# Fitting a nanobody to a Sinorhizobium regulator

The surface this nanobody covers is a cluster of helices edged by loops, where hydrophobic side chains lie among charged groups and exposed backbone. It belongs to a putative transcriptional regulator of the myo-inositol catabolic operon from Sinorhizobium, and the sequence may represent just one domain.

Target sequence: MKTSEVTKPPTDVMELKGMFASRSLRLPKQLEQVARLALARPDVIAFGSARSIAAVCSVSPTSVTRLATALGFDSFQDFKLFFQQHLRRTANSETGGCF

Starting nanobody: EVQLVESGGGVVQPGGSLRLSCAASGFTSYVIAMYWYRQAAGIERELIASIYLAGVLKYVDSVKGRFTISRDNSENTMYLQMNSLRAEDTGLYYCARRFFDDDDDDNDYDAEPDYWGQGTLVTVSS

Folding the sequences together gives this model.
């Protein structure tokens, strides 16, 4: 597909999961650890700092910010906003009647 | 040592096409982004196209639809296909790369690329 390489950063978690599941995407070990955390715990990414996220994964803070670069986000803040928006959509889909 | 070498520049008439290549050697670090920049005389270098490890592509508006960035499977060579060239596309074209290093660097997220080529000249003239 000639034009398949012309994409924006993922717009939802399903697209992001597809990117990580692709056999053509090979991440360095430290970046892969951050990616796995992001899918398992989007709240940790959404509300963390590069340092706090790195501590959870036992990687360098640079690994956290460089993952955002590798995925094509314009900034680390945009990477966090992506996950914040995901959490808002998930909260809206589940009834907020509990609280 | 990492070296980036551009090729494919030359003189072409308006409306013509050129294909630039950027060959890389000496890699020991993982490449997370590859870039094409251009510099017209008397103007600062501008980013015109980028390709990221995850396959995301970005272009500046002035080249969208005319230029295409791509890479080979090994990521050793990056290309810029330039179609429908205009006089304002004249300039030096540089390739650049950003790497992932281990945890020894305090890199700014938006810092400039880690390595640069020497540039290849593109002249579009009637």
């Amino acid at each position: 597909m000639k034009t398949s390489e012309v994409t924006k950063p993922p717009t939802d978690v399903m697209e992001l999961k597809g990117m990580f599941a692709s056999r053509s995407l090979r991440l360095p070990k430290q970046l892969e650890q951050v990616a796995r955390l992001a899918l398992a715990r989007p709240d940790v990414i959404a509300f963390g700092s590069a340092r706090s996220i790195a501590a959870v994964c036992s990687v360098s803070p640079t690994s956290v910010t460089r993952l955002a670069t590798a995925l094509g986000f314009d900034s680390f803040q945009d990477f966090k906003l992506f996950f914040q928006q995901h959490l808002r959509r998930t909260a809206n889909s589940e009834t907020g009647g509990c609280f | 040592e990492v070296q980036l070498v551009e090729s494919g520049g030359g003189v072409v008439q308006p409306g013509g096409s050129l294909r630039l290549s950027c060959a890389a050697s000496g890699f020991t670090s993982y490449v997370i982004a590859m870039y094409w920049y251009r510099q017209a005389a008397g103007i600062e270098r501008e980013l015109i196209a980028s390709i990221y490890l995850a396959g995301v592509l970005k272009y500046v508006d002035s080249v969208k639809g005319r230029f295409t960035i791509s890479r080979d499977n090994s990521e050793n060579t990056m290309y810029l296909q330039m179609n429908s060239l205009r006089a304002e596309d004249t300039g030096l074209y540089y390739c650049a790369r950003r790497f992932f290093d281990d945890d020894d660097d305090d890199n700014d997220y938006d810092a400039e690329p880690d390595y640069w080529g020497q540039g290849t000249l593109v002249t579009v003239s009637s």

All structures and effects here come from a computer model's assessment of the interface, not from measurement. Each candidate is built on, and compared with, the best design so far, called the baseline. Numbering runs sequentially along each chain rather than following an antibody scheme.

## CDR1 and CDR2 against the helix and its neighboring loops

The first candidate changes tyrosine 30 to asparagine in CDR1, and predicted affinity stays about the same. Asparagine still meets target Pro28 but drops the hydrogen bond to the backbone of Arg26, suggesting that this bond is dispensable. The baseline keeps tyrosine.

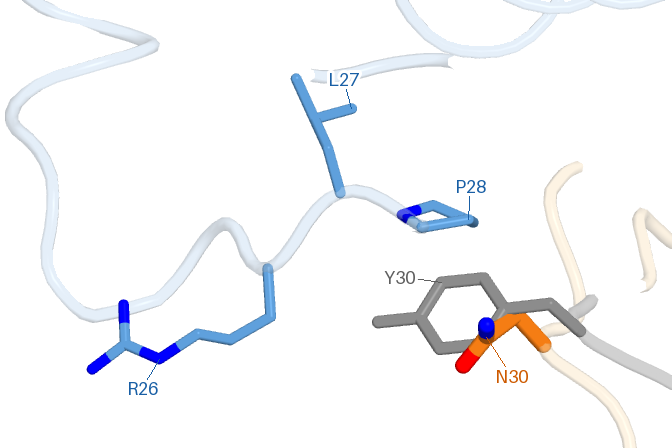
Tyrosine 30 (gray) to asparagine (orange), with target Arg26, Leu27 and Pro28 in blue. In every panel, a dashed line is a polar contact in that particular model; the text counts only contacts that most of the models share.

Editing lysine 58 to asparagine in CDR2 is computed to be strongly unfavorable. The lysine lies against target Pro9, hydrogen-bonds to the Gly72 backbone and forms a salt bridge with Asp74. A short, neutral amide probably cannot do all this, though the candidate cannot be placed reliably on the target.

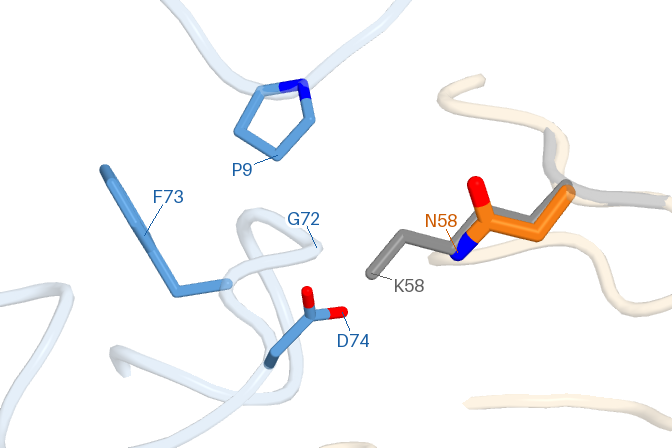
Lysine 58 to asparagine, laid onto the baseline pose near target Pro9, Gly72 and Asp74.

With isoleucine 32 changed to glutamine in CDR1, the nanobody is a much poorer predicted binder. Isoleucine rests on target Arg66, Thr69 and Ala70. The new binding geometry is uncertain, but this helical patch plausibly prefers a compact hydrocarbon to a polar amide.

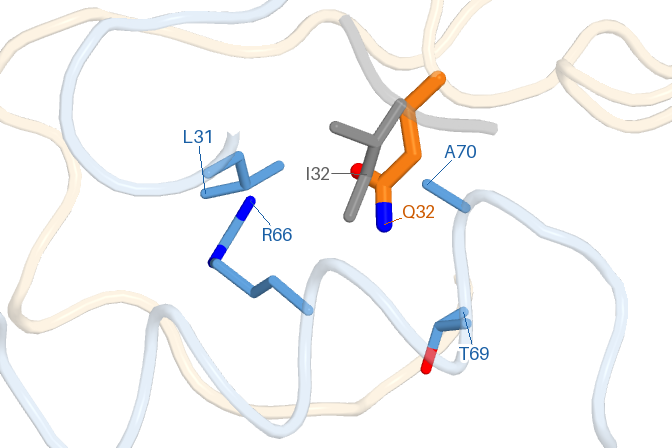
Isoleucine 32 to glutamine, beside target Arg66, Thr69 and Ala70.

Changing alanine 54 to arginine in CDR2 is expected to reduce affinity sharply. Alanine fits against target Leu25 and Leu71 while its backbone bonds to that of Ala70. A long, charged side chain may be ill suited to these leucines, although no dependable structure confirms this.

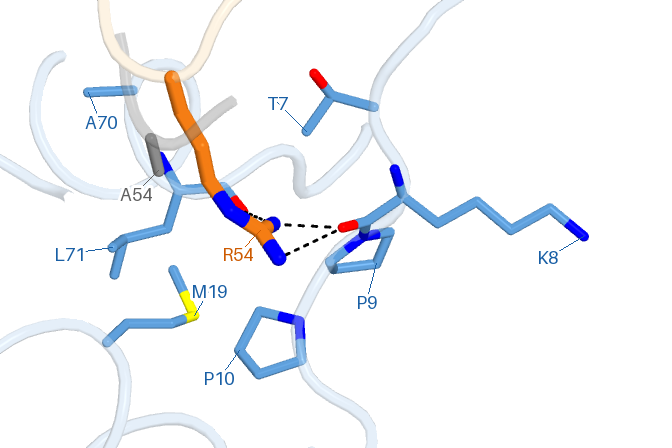
Alanine 54 to arginine, near target Met19, Ala70 and Leu71.

Next door, leucine 53 to proline gives a poorer predicted binder. Leucine touches target Leu25 and Ala70 and shares a backbone hydrogen bond with the latter. Proline, which has no amide hydrogen, still touches Ala70 but loses that bond and the Leu25 contact. Binder Ala54 also leaves Leu25, so the rigid ring may disturb the loop.

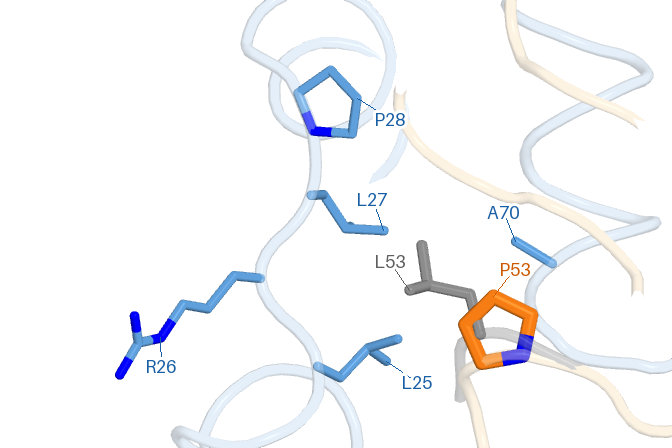
Leucine 53 to proline, with target Leu25 and Ala70.

A candidate combining tyrosine 52 to histidine with glycine 55 to tyrosine is predicted to bind far more weakly. In the baseline CDR2, Tyr52 covers target Thr69 and Gly72, and Gly55 grazes target Thr7. The new complex is too uncertain to interpret, and neither edit can be singled out. The starting design remains the baseline.

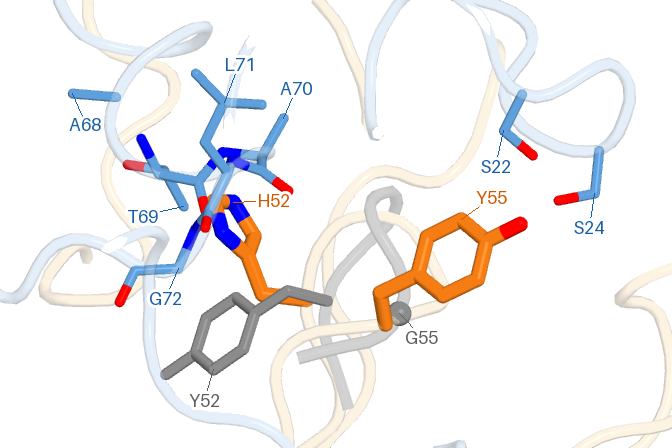
Tyrosine 52 to histidine and glycine 55 to tyrosine, laid onto the baseline pose near target Thr69, Ala70 and Gly72.

## CDR3 beside target Arg66 and Gln30

Changing arginine 98 to glutamine is expected to enhance affinity. The arginine sits against target Arg66, bringing two positive charges together. Glutamine keeps the contact without the charge, which probably relieves repulsion. This candidate becomes the baseline.

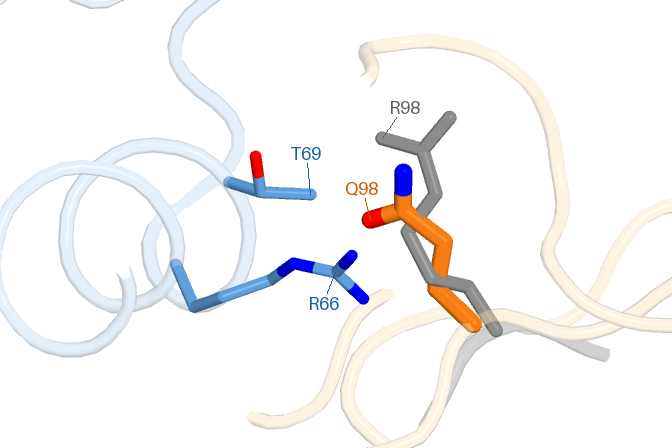
Arginine 98 to glutamine, facing target Arg66 and Thr69.

Farther along CDR3, aspartate 102 to leucine is computed to be unfavorable. Aspartate lies against target Pro28 and Lys29 and hydrogen-bonds to the backbone of Lys29 and Gln30. Leucine has no polar side-chain atoms to make such bonds and only brushes Gln30.

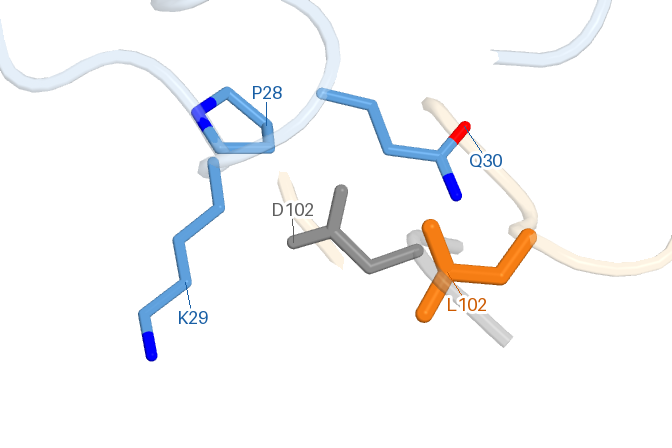
Aspartate 102 to leucine, beside target Pro28, Lys29 and Gln30.

## The hydrophobic side chains of CDR2

Editing leucine 53 to phenylalanine yields a poorer predicted binder. The ring keeps leucine's contacts with target Leu25 and Ala70 and adds Arg26 and Leu27, while binder Tyr30 loses touch with Leu27. These contacts do not clearly explain the decline, but they show that touching more of the target need not help.

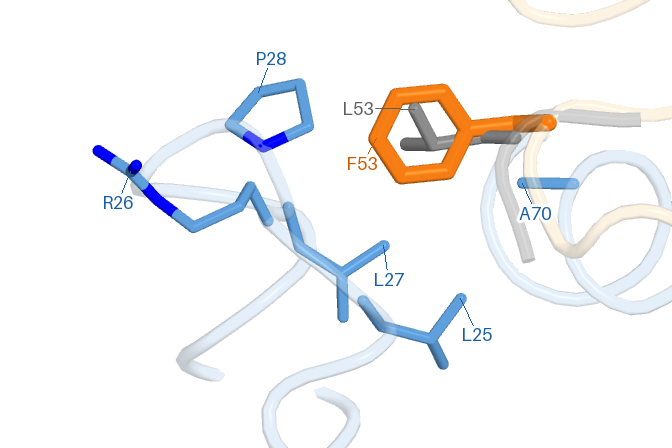
Leucine 53 to phenylalanine, among target Leu25, Arg26, Leu27 and Ala70.

The valine 56 to threonine candidate is predicted to bind more weakly. Threonine preserves the contacts with target Lys8, Pro9 and Gly72 and adds hydrogen bonds to the backbone of Val6 and Leu71. These may fail to repay the cost of stripping water from its hydroxyl group.

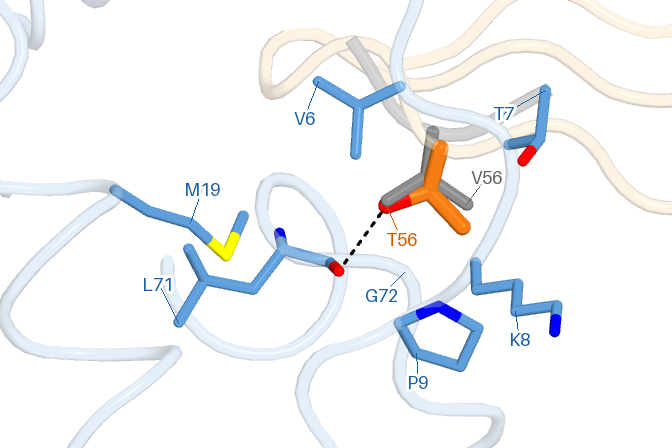
Valine 56 to threonine, near target Val6, Lys8, Pro9, Leu71 and Gly72.

Together, leucine 53 to tryptophan and valine 56 to glycine are computed to be highly unfavorable. No trustworthy arrangement of the complex emerges. Tryptophan may crowd target Leu25 and Ala70, and glycine removes the side chain covering target Lys8 and Pro9, but their effects cannot be separated. The baseline retains Leu53 and Val56.

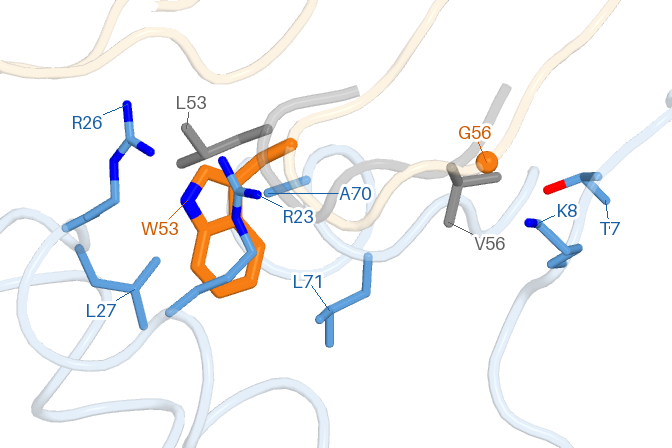
Leucine 53 to tryptophan and valine 56 to glycine, with target Lys8, Arg26, Leu27 and Ala70.

## Around the central helix and the rim

In CDR3, phenylalanine 99 to aspartate makes a better predicted binder. Both residues hydrogen-bond to target Arg66 through their backbone, so no new contact explains the gain. Aspartate may offer a favorable charge near that arginine, or suit an exposed position better. The edit joins Gln98 in the baseline.

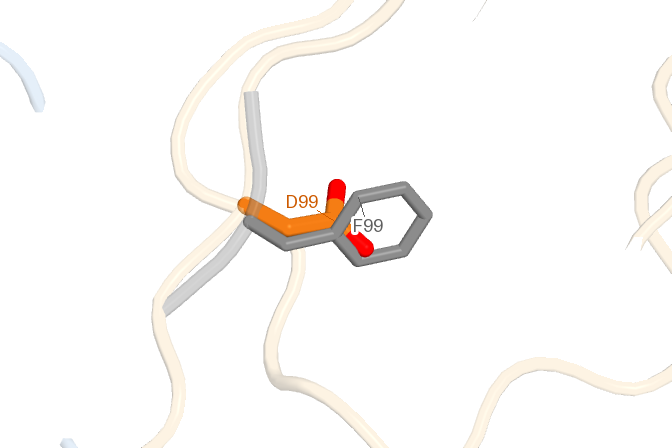
Phenylalanine 99 to aspartate, with no target residue near enough to draw.

Changing tyrosine 52 to glycine is expected to reduce affinity. The ring lies across target Thr69 and Gly72, whereas glycine hardly reaches Thr69 and Ala70. Lost surface contact is the likely cause.

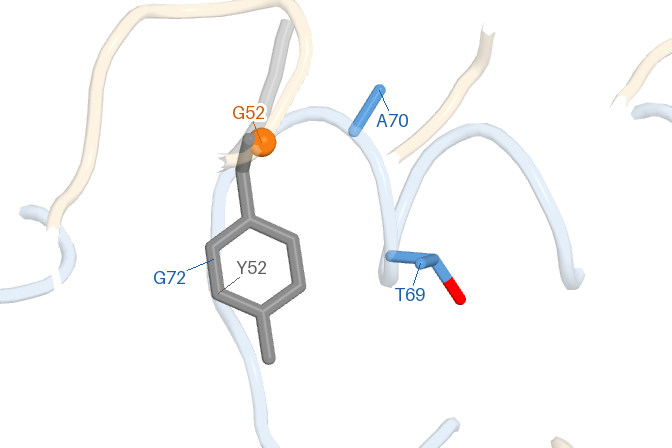
Tyrosine 52 to glycine, opposite target Thr69, Ala70 and Gly72.

Pairing tyrosine 30 to methionine with tyrosine 35 to histidine in CDR1 is computed to be unfavorable. Methionine extends the contact with target Pro28 to Arg26 and Leu27, while histidine gives up a faint touch on target Thr69. Binder Gln98 also parts from target Arg66. Either edit could be responsible.

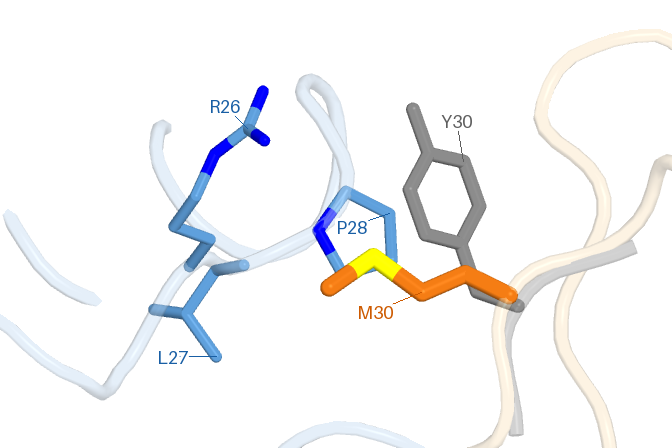
Tyrosine 30 to methionine, alongside target Arg26, Leu27 and Pro28.

Editing aspartate 108 to glutamate in CDR3 leaves predicted affinity essentially unchanged. Aspartate only skims target Arg66, and glutamate keeps the same charge with no consistent contact, as might be expected at a peripheral position. The edit is not carried forward.

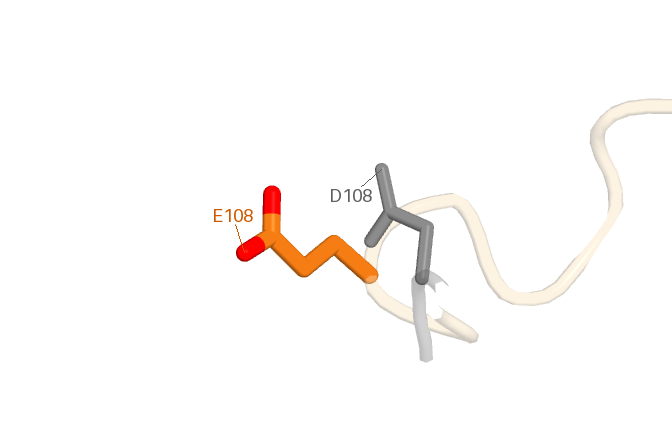
Aspartate 108 to glutamate, with the earlier binder laid onto the new pose.

Back in CDR2, the glycine 55 to threonine candidate is predicted to bind much more weakly. Glycine lightly touches target Val6 and Thr7, and threonine gains a hydrogen bond from its backbone to Thr7, so the contacts do not account for the loss. The turn may need a backbone shape that glycine adopts most easily.

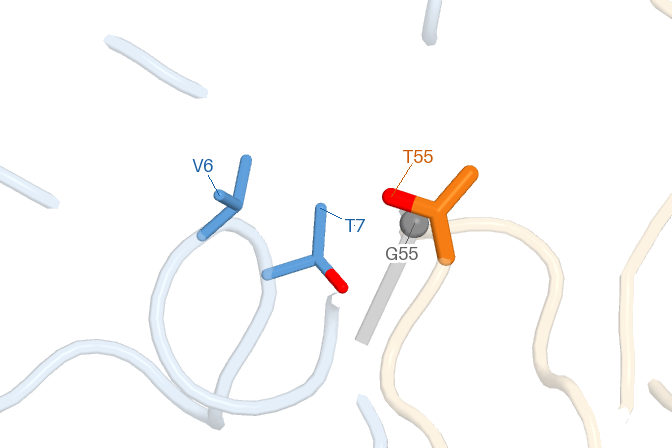
Glycine 55 to threonine, next to target Val6 and Thr7.

## The CDR2 and CDR3 flanks

Combining valine 56 to isoleucine with aspartate 102 to tyrosine gives a poorer predicted binder. Isoleucine adds target Thr7 to valine's contacts, and tyrosine leans on target Gln30, which aspartate only grazes in this baseline. No lost contact explains the result, and it cannot be assigned to one edit.

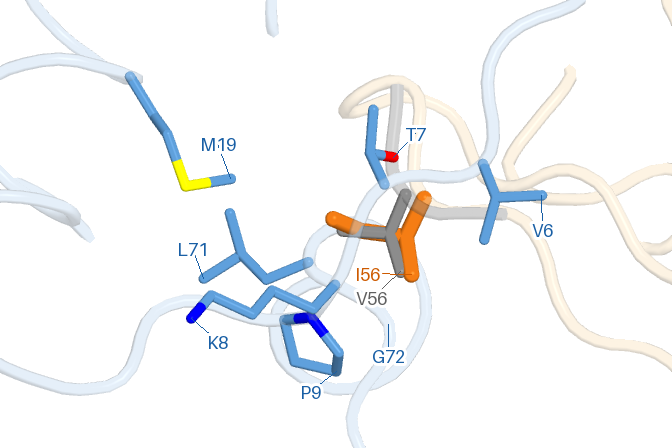
Valine 56 to isoleucine, near target Thr7, Lys8, Pro9 and Gly72.

Alanine 54 to tyrosine, together with phenylalanine 100 to asparagine, is expected to reduce affinity. Phenylalanine spans target Pro28, Gln30, Leu31, Thr62, Ser63 and Arg66, whereas asparagine only touches Leu31 and hydrogen-bonds to Ser63. Tyrosine reaches target Met19, Phe20, Arg23 and Leu27, but both it and binder Leu53 leave target Leu25, and binder Arg71 ends up near the like-charged target Arg23. Either set of changes could be costly, and the baseline stands.

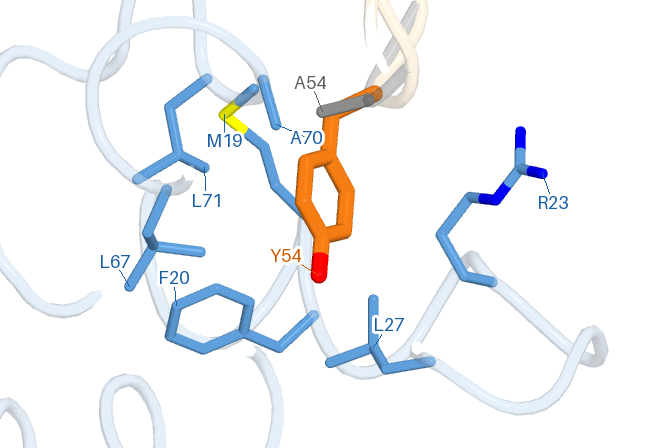
Alanine 54 to tyrosine, among target Met19, Phe20, Arg23 and Leu71.

A candidate carrying aspartate 102 to glutamate and aspartate 114 to lysine, both in CDR3, is predicted to bind more tightly. The longer glutamate turns a glancing touch on target Gln30 into close contact and a hydrogen bond. Lysine gives up the salt bridge to target Arg66 and finds no steady partner, while the backbones of binder Asp104 and Asp106 gain bonds to target Thr62 and Arg66, respectively. The loop may settle better overall, though neither edit is tested alone. Both enter the baseline.

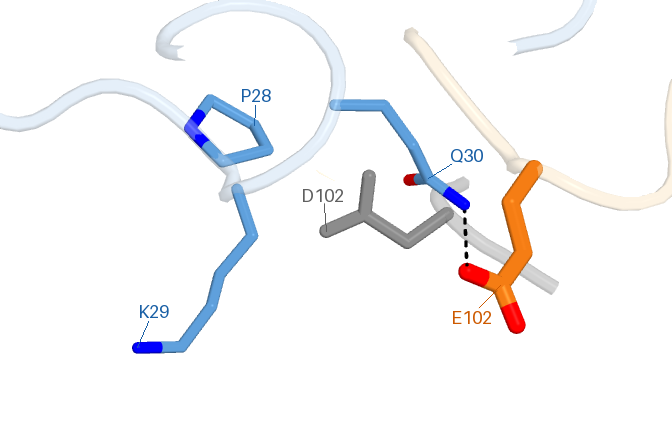
Aspartate 102 to glutamate, beside target Pro28, Lys29 and Gln30.

## The whole interface

The best design carries arginine 98 to glutamine, phenylalanine 99 to aspartate, aspartate 102 to glutamate and aspartate 114 to lysine. It is a far better predicted binder than the start, and its interface is modelled with confidence.

Final nanobody: EVQLVESGGGVVQPGGSLRLSCAASGFTSYVIAMYWYRQAAGIERELIASIYLAGVLKYVDSVKGRFTISRDNSENTMYLQMNSLRAEDTGLYYCARQDFDEDDDDNDYDAEPKYWGQGTLVTVSS

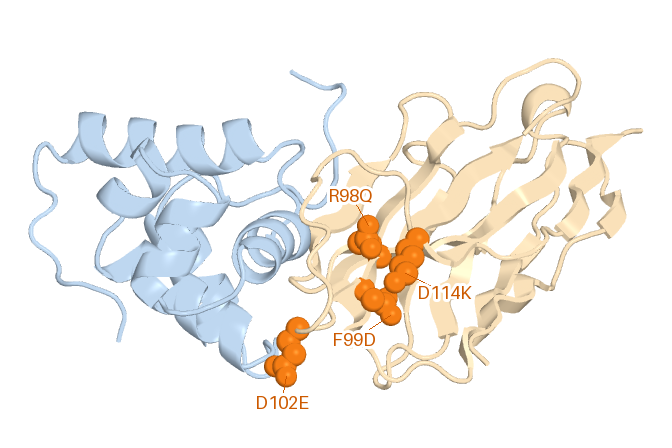
The final complex, with the target in pale blue, the nanobody in pale orange and the side chains that differ from the start as orange spheres.

In CDR1 and CDR2, the predictions favor closely fitted hydrophobic side chains: Ile32 and aromatic Tyr52 around target Thr69, Leu53 and small Ala54 by target Leu25, and Val56 over target Pro9. They also favor glycine at binder position 55 and the long, positive Lys58 opposite target Asp74. Added bulk or polarity in this cluster is best avoided, even when it creates contacts. Binder position 30 tolerates asparagine.

In CDR3, the predictions favor neutral Gln98 and acidic Asp99 near target Arg66, and they disfavor arginine at binder position 98. Position 102 does best with an acidic side chain able to hydrogen-bond to target Gln30, rather than a hydrophobic one. The broad aromatic contact of binder Phe100 appears worth keeping, although the evidence for it, as for Glu102 and Lys114, comes from paired edits.